The target is the InsJ-like helix-turn-helix domain-containing protein of insertion element IS150, from Bacillota: MSSKRASKKVTFQERIEIVEFTIAHELDYQAAIKKYEVSYQQVYNWVKKYEKFGIDSLQDRRGHNKSKEELSEIDKLKLENKQLKARNLYLEMEKDLEKKLQELNRRNKTFP

The starting design is a 94-residue minibinder: SEELEELERELEEYKAGSREFPKDAGGLLKMALRFLRVLRNNPHVFTAEELKEMLEYIDKFVEVALSISPDVSKKQLRKIRKLSRKIEEIIERQ

Here is the predicted structure of the unmutated complex.
Amino acid sequence: MSSKRASKKVTFQERIEIVEFTIAHELDYQAAIKKYEVSYQQVYNWVKKYEKFGIDSLQDRRGHNKSKEELSEIDKLKLENKQLKARNLYLEMEKDLEKKLQELNRRNKTFP
Amino acid sequence: SEELEELERELEEYKAGSREFPKDAGGLLKMALRFLRVLRNNPHVFTAEELKEMLEYIDKFVEVALSISPDVSKKQLRKIRKLSRKIEEIIERQ
């Protein structure tokens, strides 16, 4: 009966294990709650997130709860590629803004 | 305008490395929102075609941010969508 009043903080790897257990037992949430000592709402939310968005959705979005070594090398490269794509799009927006500012400020500030 | 010059200075800081470029979805969305606000506040500076091109880049930028993590602030996404829609209305009136 103890520790039922508040949600227990659970790591990313533990969330994966809990979700996999729950699905393997035909969505027996009560078994998962008993085994892992977590709330029904936690397990239900994690399973629904997993079903809708996949395993990566179980990560803590603010945290670094999982280290880079827990990701496969392919997952690391995919993440870096997305981060580089974001930076490339940012550079395109900066280029357009810089061009507009040059038009507004007359060209006497730059070498021909 | 001073607002545009401030944004460009901030962007140069990211480019030069004196300000750390965000790698997380939340930080990227904040950058998108910042850019959108400046566009909405200074619509007369840009042609309709320039606004359209910038919106296309911002939309792609937001998509990349969401591909990094879809579990982001819904309030922030609503603000981004609302501002993008306002800029689209400005484009249509020109």

The site is a long helical stretch of the target, beginning near Leu79. Its hydrophobic stripe of Ala86, Leu89, Tyr90, Met93, Leu97 and Leu101 is bordered by charged residues, including Lys82, Glu94, Asp96, Glu98 and Lys100. The binder meets it with three helices and their connecting loops. All structures and effects on binding described here are computed, not measured.

Round 1 puts tyrosine in place of the binder's Leu28, alanine in place of Glu50, lysine in place of Met54 and leucine in place of Ile58. The original residues meet target Ala86, Lys100, Asp96 and Met93, respectively. The variant scores far below the starting design. It has no reliably predicted pose, and the damage cannot be assigned to any one mutation.

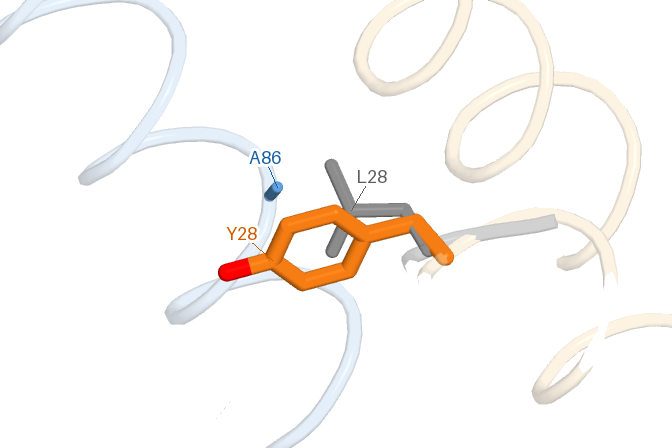
Tyrosine (orange) in place of binder Leu28 (gray), beside target Ala86 (blue), with the variant laid onto the earlier pose. Throughout, dashed lines are the polar contacts of just the one model drawn; the text counts only contacts that most of the models share.

Round 2 tries tyrosine in place of Ile58, which rests against target Met93. Computed binding drops sharply, and the binder's placement becomes uncertain. A large ring with a polar tip may fit poorly in the space that isoleucine fills.

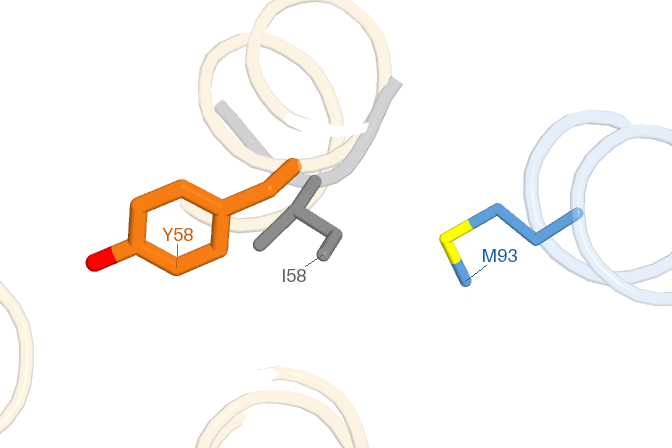
Tyrosine in place of Ile58, overlaid on the earlier pose beside target Met93.

In round 3, phenylalanine goes in place of Glu8, which touches target Leu97, Glu98 and Leu101 and lies near the like charges of Glu94 and Glu98. Computed binding goes down. The ring keeps the same packing partners, while binder Leu7 loses target Leu97 and other contacts shift. Removing an apparent repulsion is evidently not enough here.

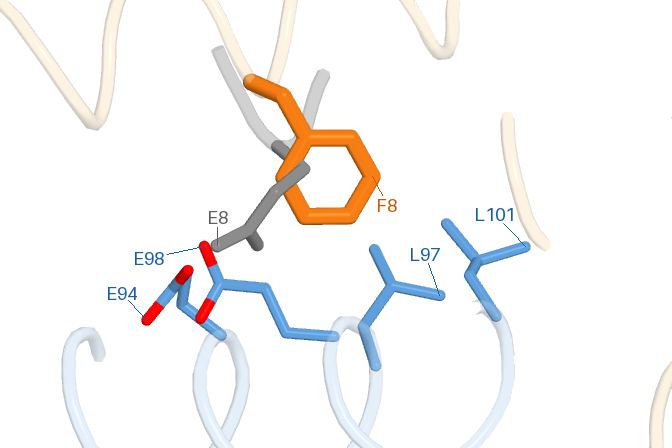
Phenylalanine in place of Glu8 in the new pose, with target Glu94, Leu97, Glu98 and Leu101.

Round 4 combines glutamate in place of Leu7, asparagine in place of Glu12, glycine in place of Lys23 and tryptophan in place of Phe35. On the target, the old residues respectively touch Leu97, approach Glu94 and Glu98, hydrogen-bond to Gln83 and touch Met93. The combination scores below the current lead. Tryptophan spreads over target Tyr90, Met93, Glu94 and Leu97, and glycine keeps the backbone bond, but positions 7 and 12 disengage. Lost packing at 7 and 23 may outweigh whatever the larger ring adds.

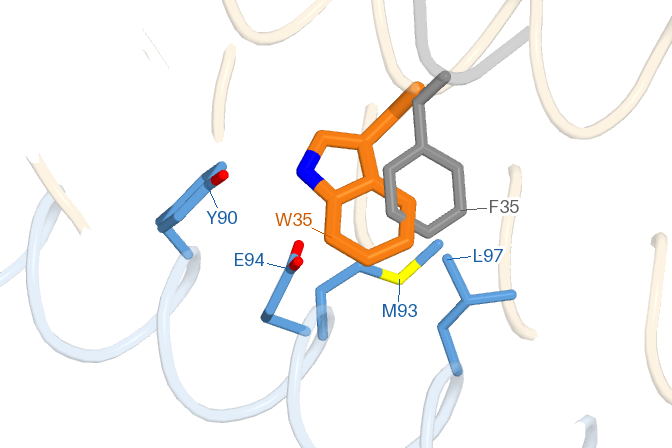
Tryptophan in place of Phe35, with target Tyr90, Met93, Glu94 and Leu97.

Round 5 puts arginine in place of both Glu8 and Tyr14, tyrosine in place of Phe35 and lysine in place of Glu56. Glu8 lies by the target's acidic pair, Tyr14 against its Tyr90 and Phe35 against its Met93, while Glu56 has no steady partner. Computed binding is essentially unchanged, and the starting design remains the current lead. Arg8 touches target Leu101, Arg14 only grazes the surface, and Tyr35 adds a hydrogen bond to the Met93 backbone. Gains and losses may cancel.

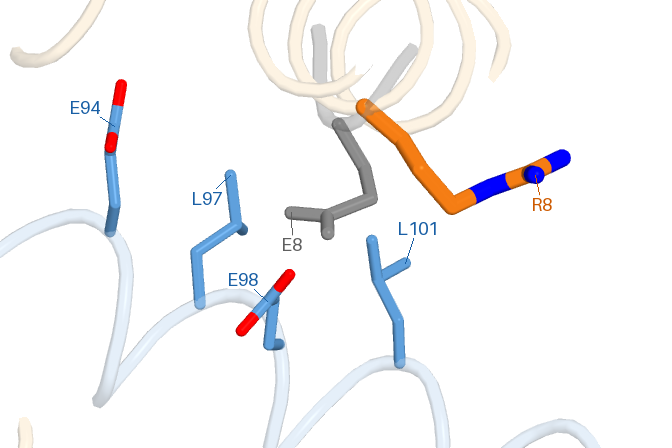
Arginine in place of Glu8, near target Glu94, Leu97, Glu98 and Leu101.

Round 6 brings tryptophan in place of both Val45 and Ile68, leucine in place of Ile58 and phenylalanine in place of Lys60. Val45 meets target Lys100, Ile58 meets Met93, Lys60 meets Leu89, and Ile68 nestles among Leu79, Lys82 and Gln83. This scores far below the current lead, with no dependable pose. The added bulk could be responsible, though no mutation is tested separately.

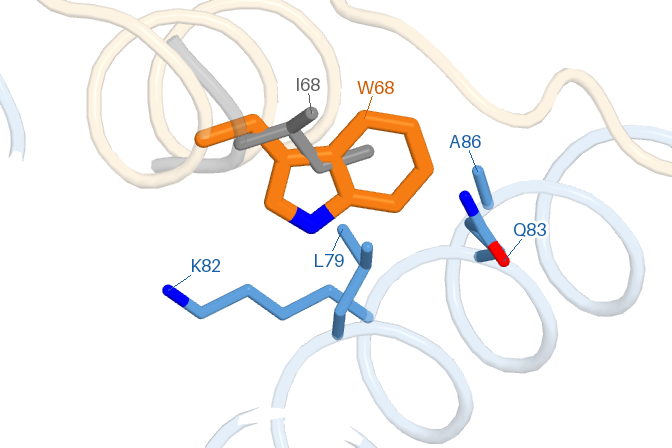
Tryptophan in place of Ile68, overlaid on the earlier pose with target Leu79, Lys82, Gln83 and Ala86.

Round 7 tests tyrosine in place of Lys23, a loop residue that lies against target Gln83 and hydrogen-bonds to it through its own backbone. Computed binding falls steeply, and the complex is no longer predicted with confidence. Since glycine kept that bond in round 4, the trouble may lie more in accommodating a ring than in losing the charge.

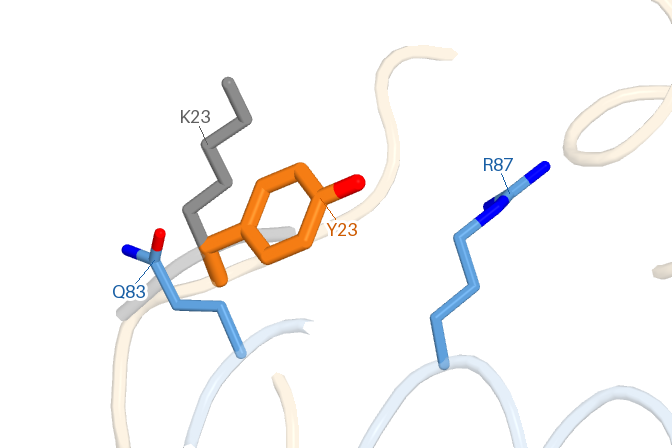
Tyrosine in place of Lys23, with target Gln83 and Arg87.

In round 8, phenylalanine stands in place of Leu4, which only brushes target Leu97, Leu101 and Leu104. The variant scores below the current lead. The ring settles on Leu101 while binder Glu8 loses Leu97, but these contacts do not clearly explain the decline.

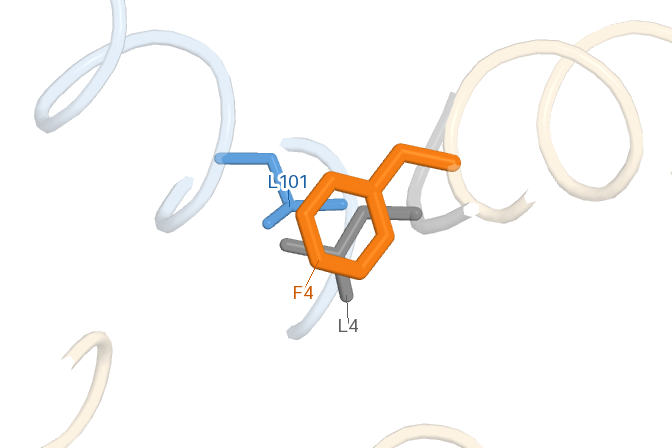
Phenylalanine in place of Leu4 in the new pose, beside target Leu101.

Round 9 puts alanine in place of Ile68, the residue covering target Leu79, Lys82 and Gln83. Computed binding goes far down, leaving no trustworthy pose. A methyl group probably cannot supply the packing that secures this end of the interface.

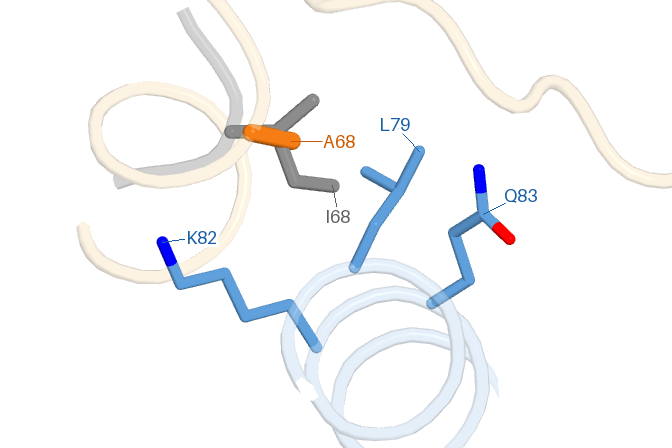
Alanine in place of Ile68, overlaid on the earlier pose with target Leu79, Lys82 and Gln83.

Round 10 has glutamine in place of Glu10, leucine in place of both Phe35 and Ile68, and phenylalanine in place of Tyr57. Glu10 has no steady contact, Phe35 touches target Met93, Ile68 covers the Leu79 end, and Tyr57 lies across Leu89, Glu92 and Met93. The result is far below the current lead, and the binder cannot be placed reliably. Round 9 makes position 68 a suspect, but the other mutations may contribute.

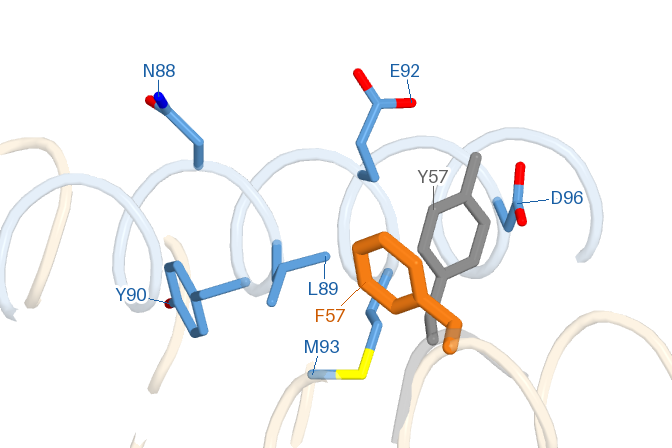
Phenylalanine in place of Tyr57, overlaid on the earlier pose with target Asn88, Leu89, Tyr90, Glu92, Met93 and Asp96.

Round 11 tries lysine in place of Glu8, reversing the charge beside target Glu94 and Glu98. Computed binding goes down. The lysine touches only Leu101 and forms no salt bridge, and binder Val45 loses its backbone bond to target Lys100. As with phenylalanine and arginine, the result suggests that repulsion at position 8 is not what limits this design.

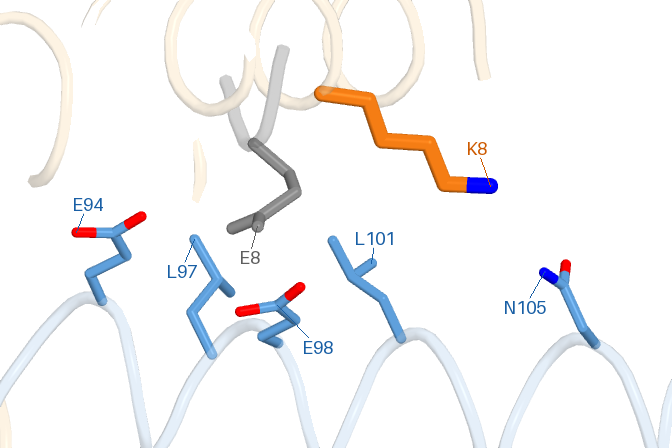
Lysine in place of Glu8, with target Glu94, Leu97, Glu98, Leu101 and Asn105.

In round 12, methionine goes in place of Ser67, which touches target Lys82 and offers it a backbone hydrogen bond. It scores far below the current lead. No reliable pose emerges, but a longer side chain might obstruct that close approach.

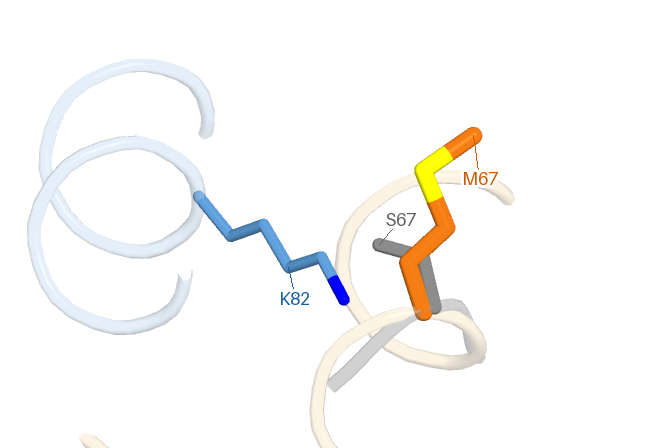
Methionine in place of Ser67, overlaid on the earlier pose beside target Lys82.

Round 13 puts tyrosine in place of Phe21, a loop residue seated against target Ala86, Arg87 and Tyr90. Computed binding drops a long way, and the pose becomes uncertain. The only addition is a hydroxyl, which may lack room or a hydrogen-bonding partner.

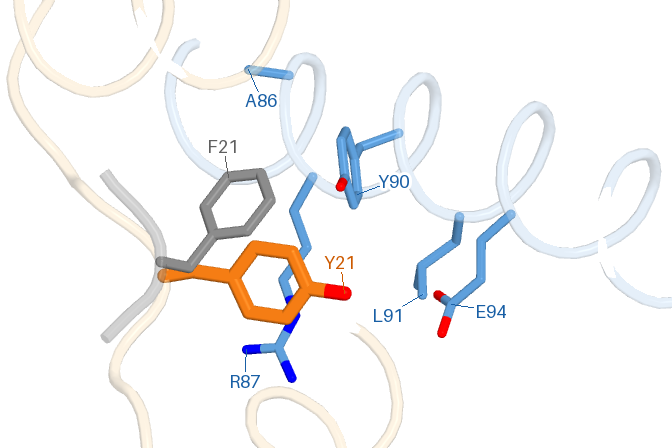
Tyrosine in place of Phe21, with target Ala86, Arg87, Tyr90, Leu91 and Glu94.

Round 14 tests leucine in place of Tyr14, which leans on target Tyr90. The variant scores above the starting design and becomes the current lead. Leucine itself only skims target Tyr90, Glu94 and Leu97, but binder Leu4 now reaches Leu104 and Asn108, Leu11 gains Glu98, and Glu8 leaves Glu94. Binder Leu7 and Glu8 both give up Leu97. The smaller side chain may let the first helix settle differently along the target.

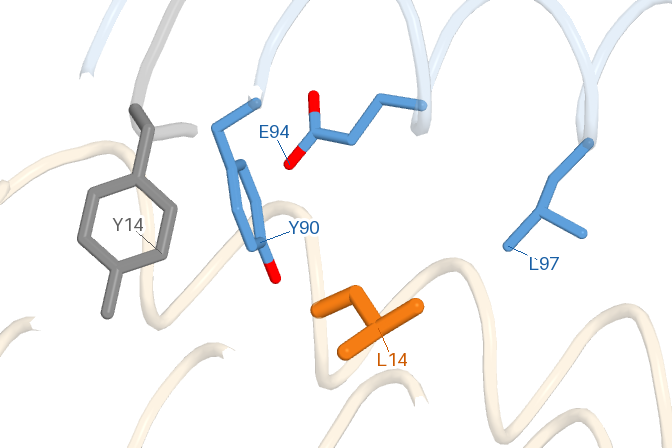
Leucine in place of Tyr14 in the new pose, with target Tyr90, Glu94 and Leu97.

With Leu14 carried forward, round 15 puts alanine in place of Ser18. In the current lead, this serine touches target Tyr90, hydrogen-bonds to Glu94 and bonds through its backbone to Arg87. The two designs score about level, so serine stays. Alanine keeps only the Tyr90 contact, suggesting that those bonds add little net benefit or that new contacts along the first helix compensate.

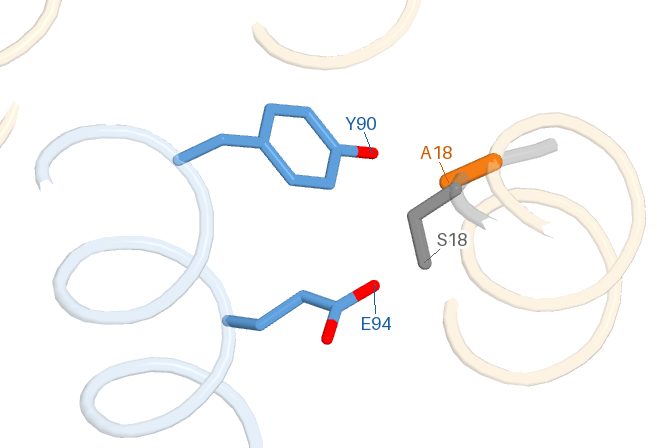
Alanine in place of Ser18 in the new pose, with target Tyr90 and Glu94.

Round 16 combines methionine in place of Glu8, tyrosine in place of Leu11, arginine in place of Glu53 and lysine in place of Tyr57. Beforehand, Glu8 touches target Leu101, Leu11 touches Leu97 and Glu98, Glu53 sits near the like-charged Asp96, and Tyr57 covers Leu89, Glu92 and Met93. Computed binding goes up, and all four mutations enter the current lead. Tyr11 lies on target Leu97 and Leu101, and Lys57 forms a salt bridge with Asp96. Met8 hardly reaches Leu101, and Arg53 has no steady partner. Better charge matching and hydrophobic coverage are both plausible causes, but this round cannot separate them.

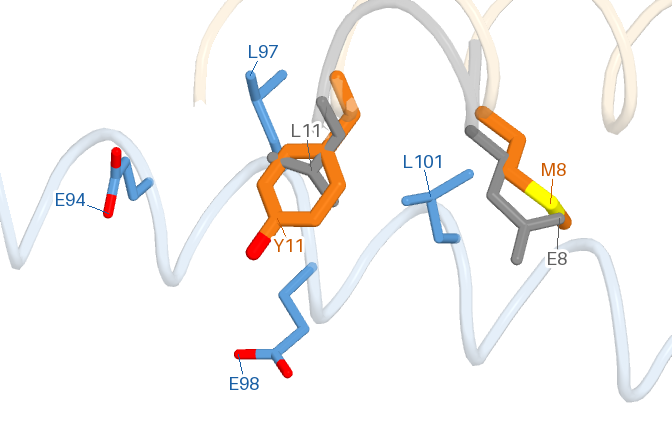
Tyrosine in place of Leu11 and methionine in place of Glu8, with target Glu94, Leu97, Glu98 and Leu101.

Round 17 tries asparagine in place of Glu50, which forms a salt bridge with target Lys100 while lying near Glu103. It scores below the current lead. Asparagine still touches and hydrogen-bonds to Lys100, and contacts shift along the binder's first helix. The ion pair is probably worth more than relief from the neighboring negative charge.

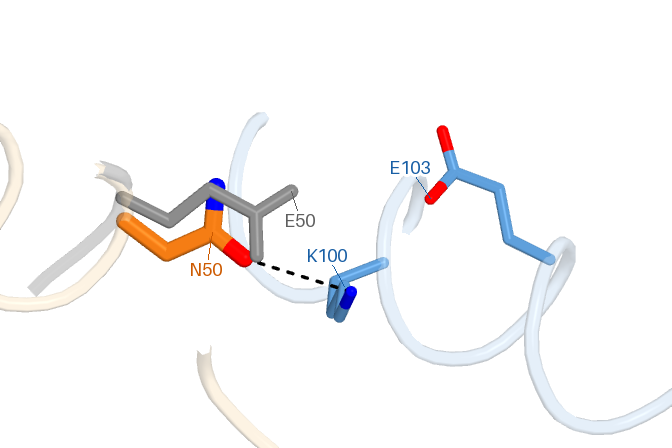
Asparagine in place of Glu50, with target Lys100 and Glu103.

Round 18 puts leucine in place of Lys57, the salt-bridge partner of target Asp96. Computed binding holds about steady, and lysine is retained. Leucine rests against target Glu92 and Met93 instead, so packing can apparently substitute for the bridge. That cautions against crediting the gain in round 16 to this ion pair alone.

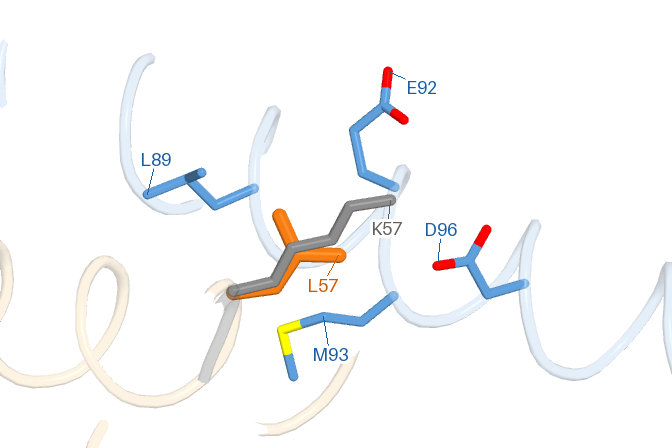
Leucine in place of Lys57, with target Leu89, Glu92, Met93 and Asp96.

The best design is the one from round 16, carrying Met8, Tyr11, Leu14, Arg53 and Lys57, and its computed binding is far above that of the start. Its interface is confidently predicted, and its sequence is: SEELEELMREYEELKAGSREFPKDAGGLLKMALRFLRVLRNNPHVFTAEELKRMLEKIDKFVEVALSISPDVSKKQLRKIRKLSRKIEEIIERQ

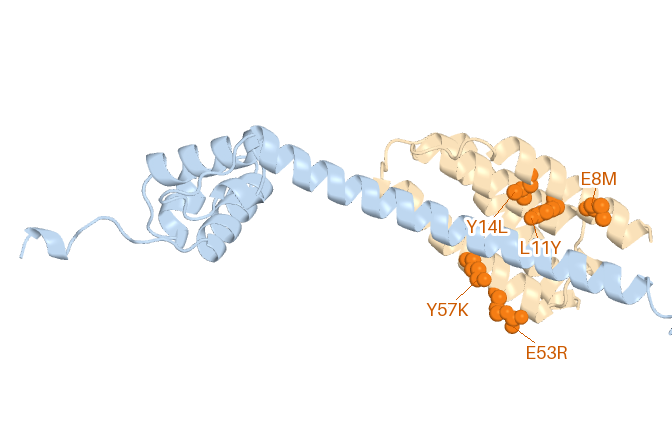
The whole final complex, with the target pale blue, the binder pale orange and the side chains that differ from the start as orange spheres.

The predictions favor a binder that lines the target's hydrophobic stripe with closely fitted nonpolar side chains. Binder Phe21, Leu28, Met31, Phe35, Ile58 and Phe61 surround the stretch from target Ala86 to Met93, while Val64 and Ile68 cover the end around Lys82. Single mutations argue most strongly for keeping phenylalanine at 21, isoleucine at 58 and 68, and Lys23 and Ser67, whose backbones bond to target Gln83 and Lys82.

On the binder's first helix, the predictions prefer leucine to the aromatic residues tried at 4 and 14, while tyrosine at 11 has support only as part of a group. Along the charged edge, they favor glutamate at 50 opposite target Lys100 and accept either lysine or leucine at 57. The things to avoid are tyrosine at 21, 23 or 58, a long side chain such as methionine at 67, trimming Ile68, and assuming that a positive charge at 8 will pair with the target's nearby glutamates.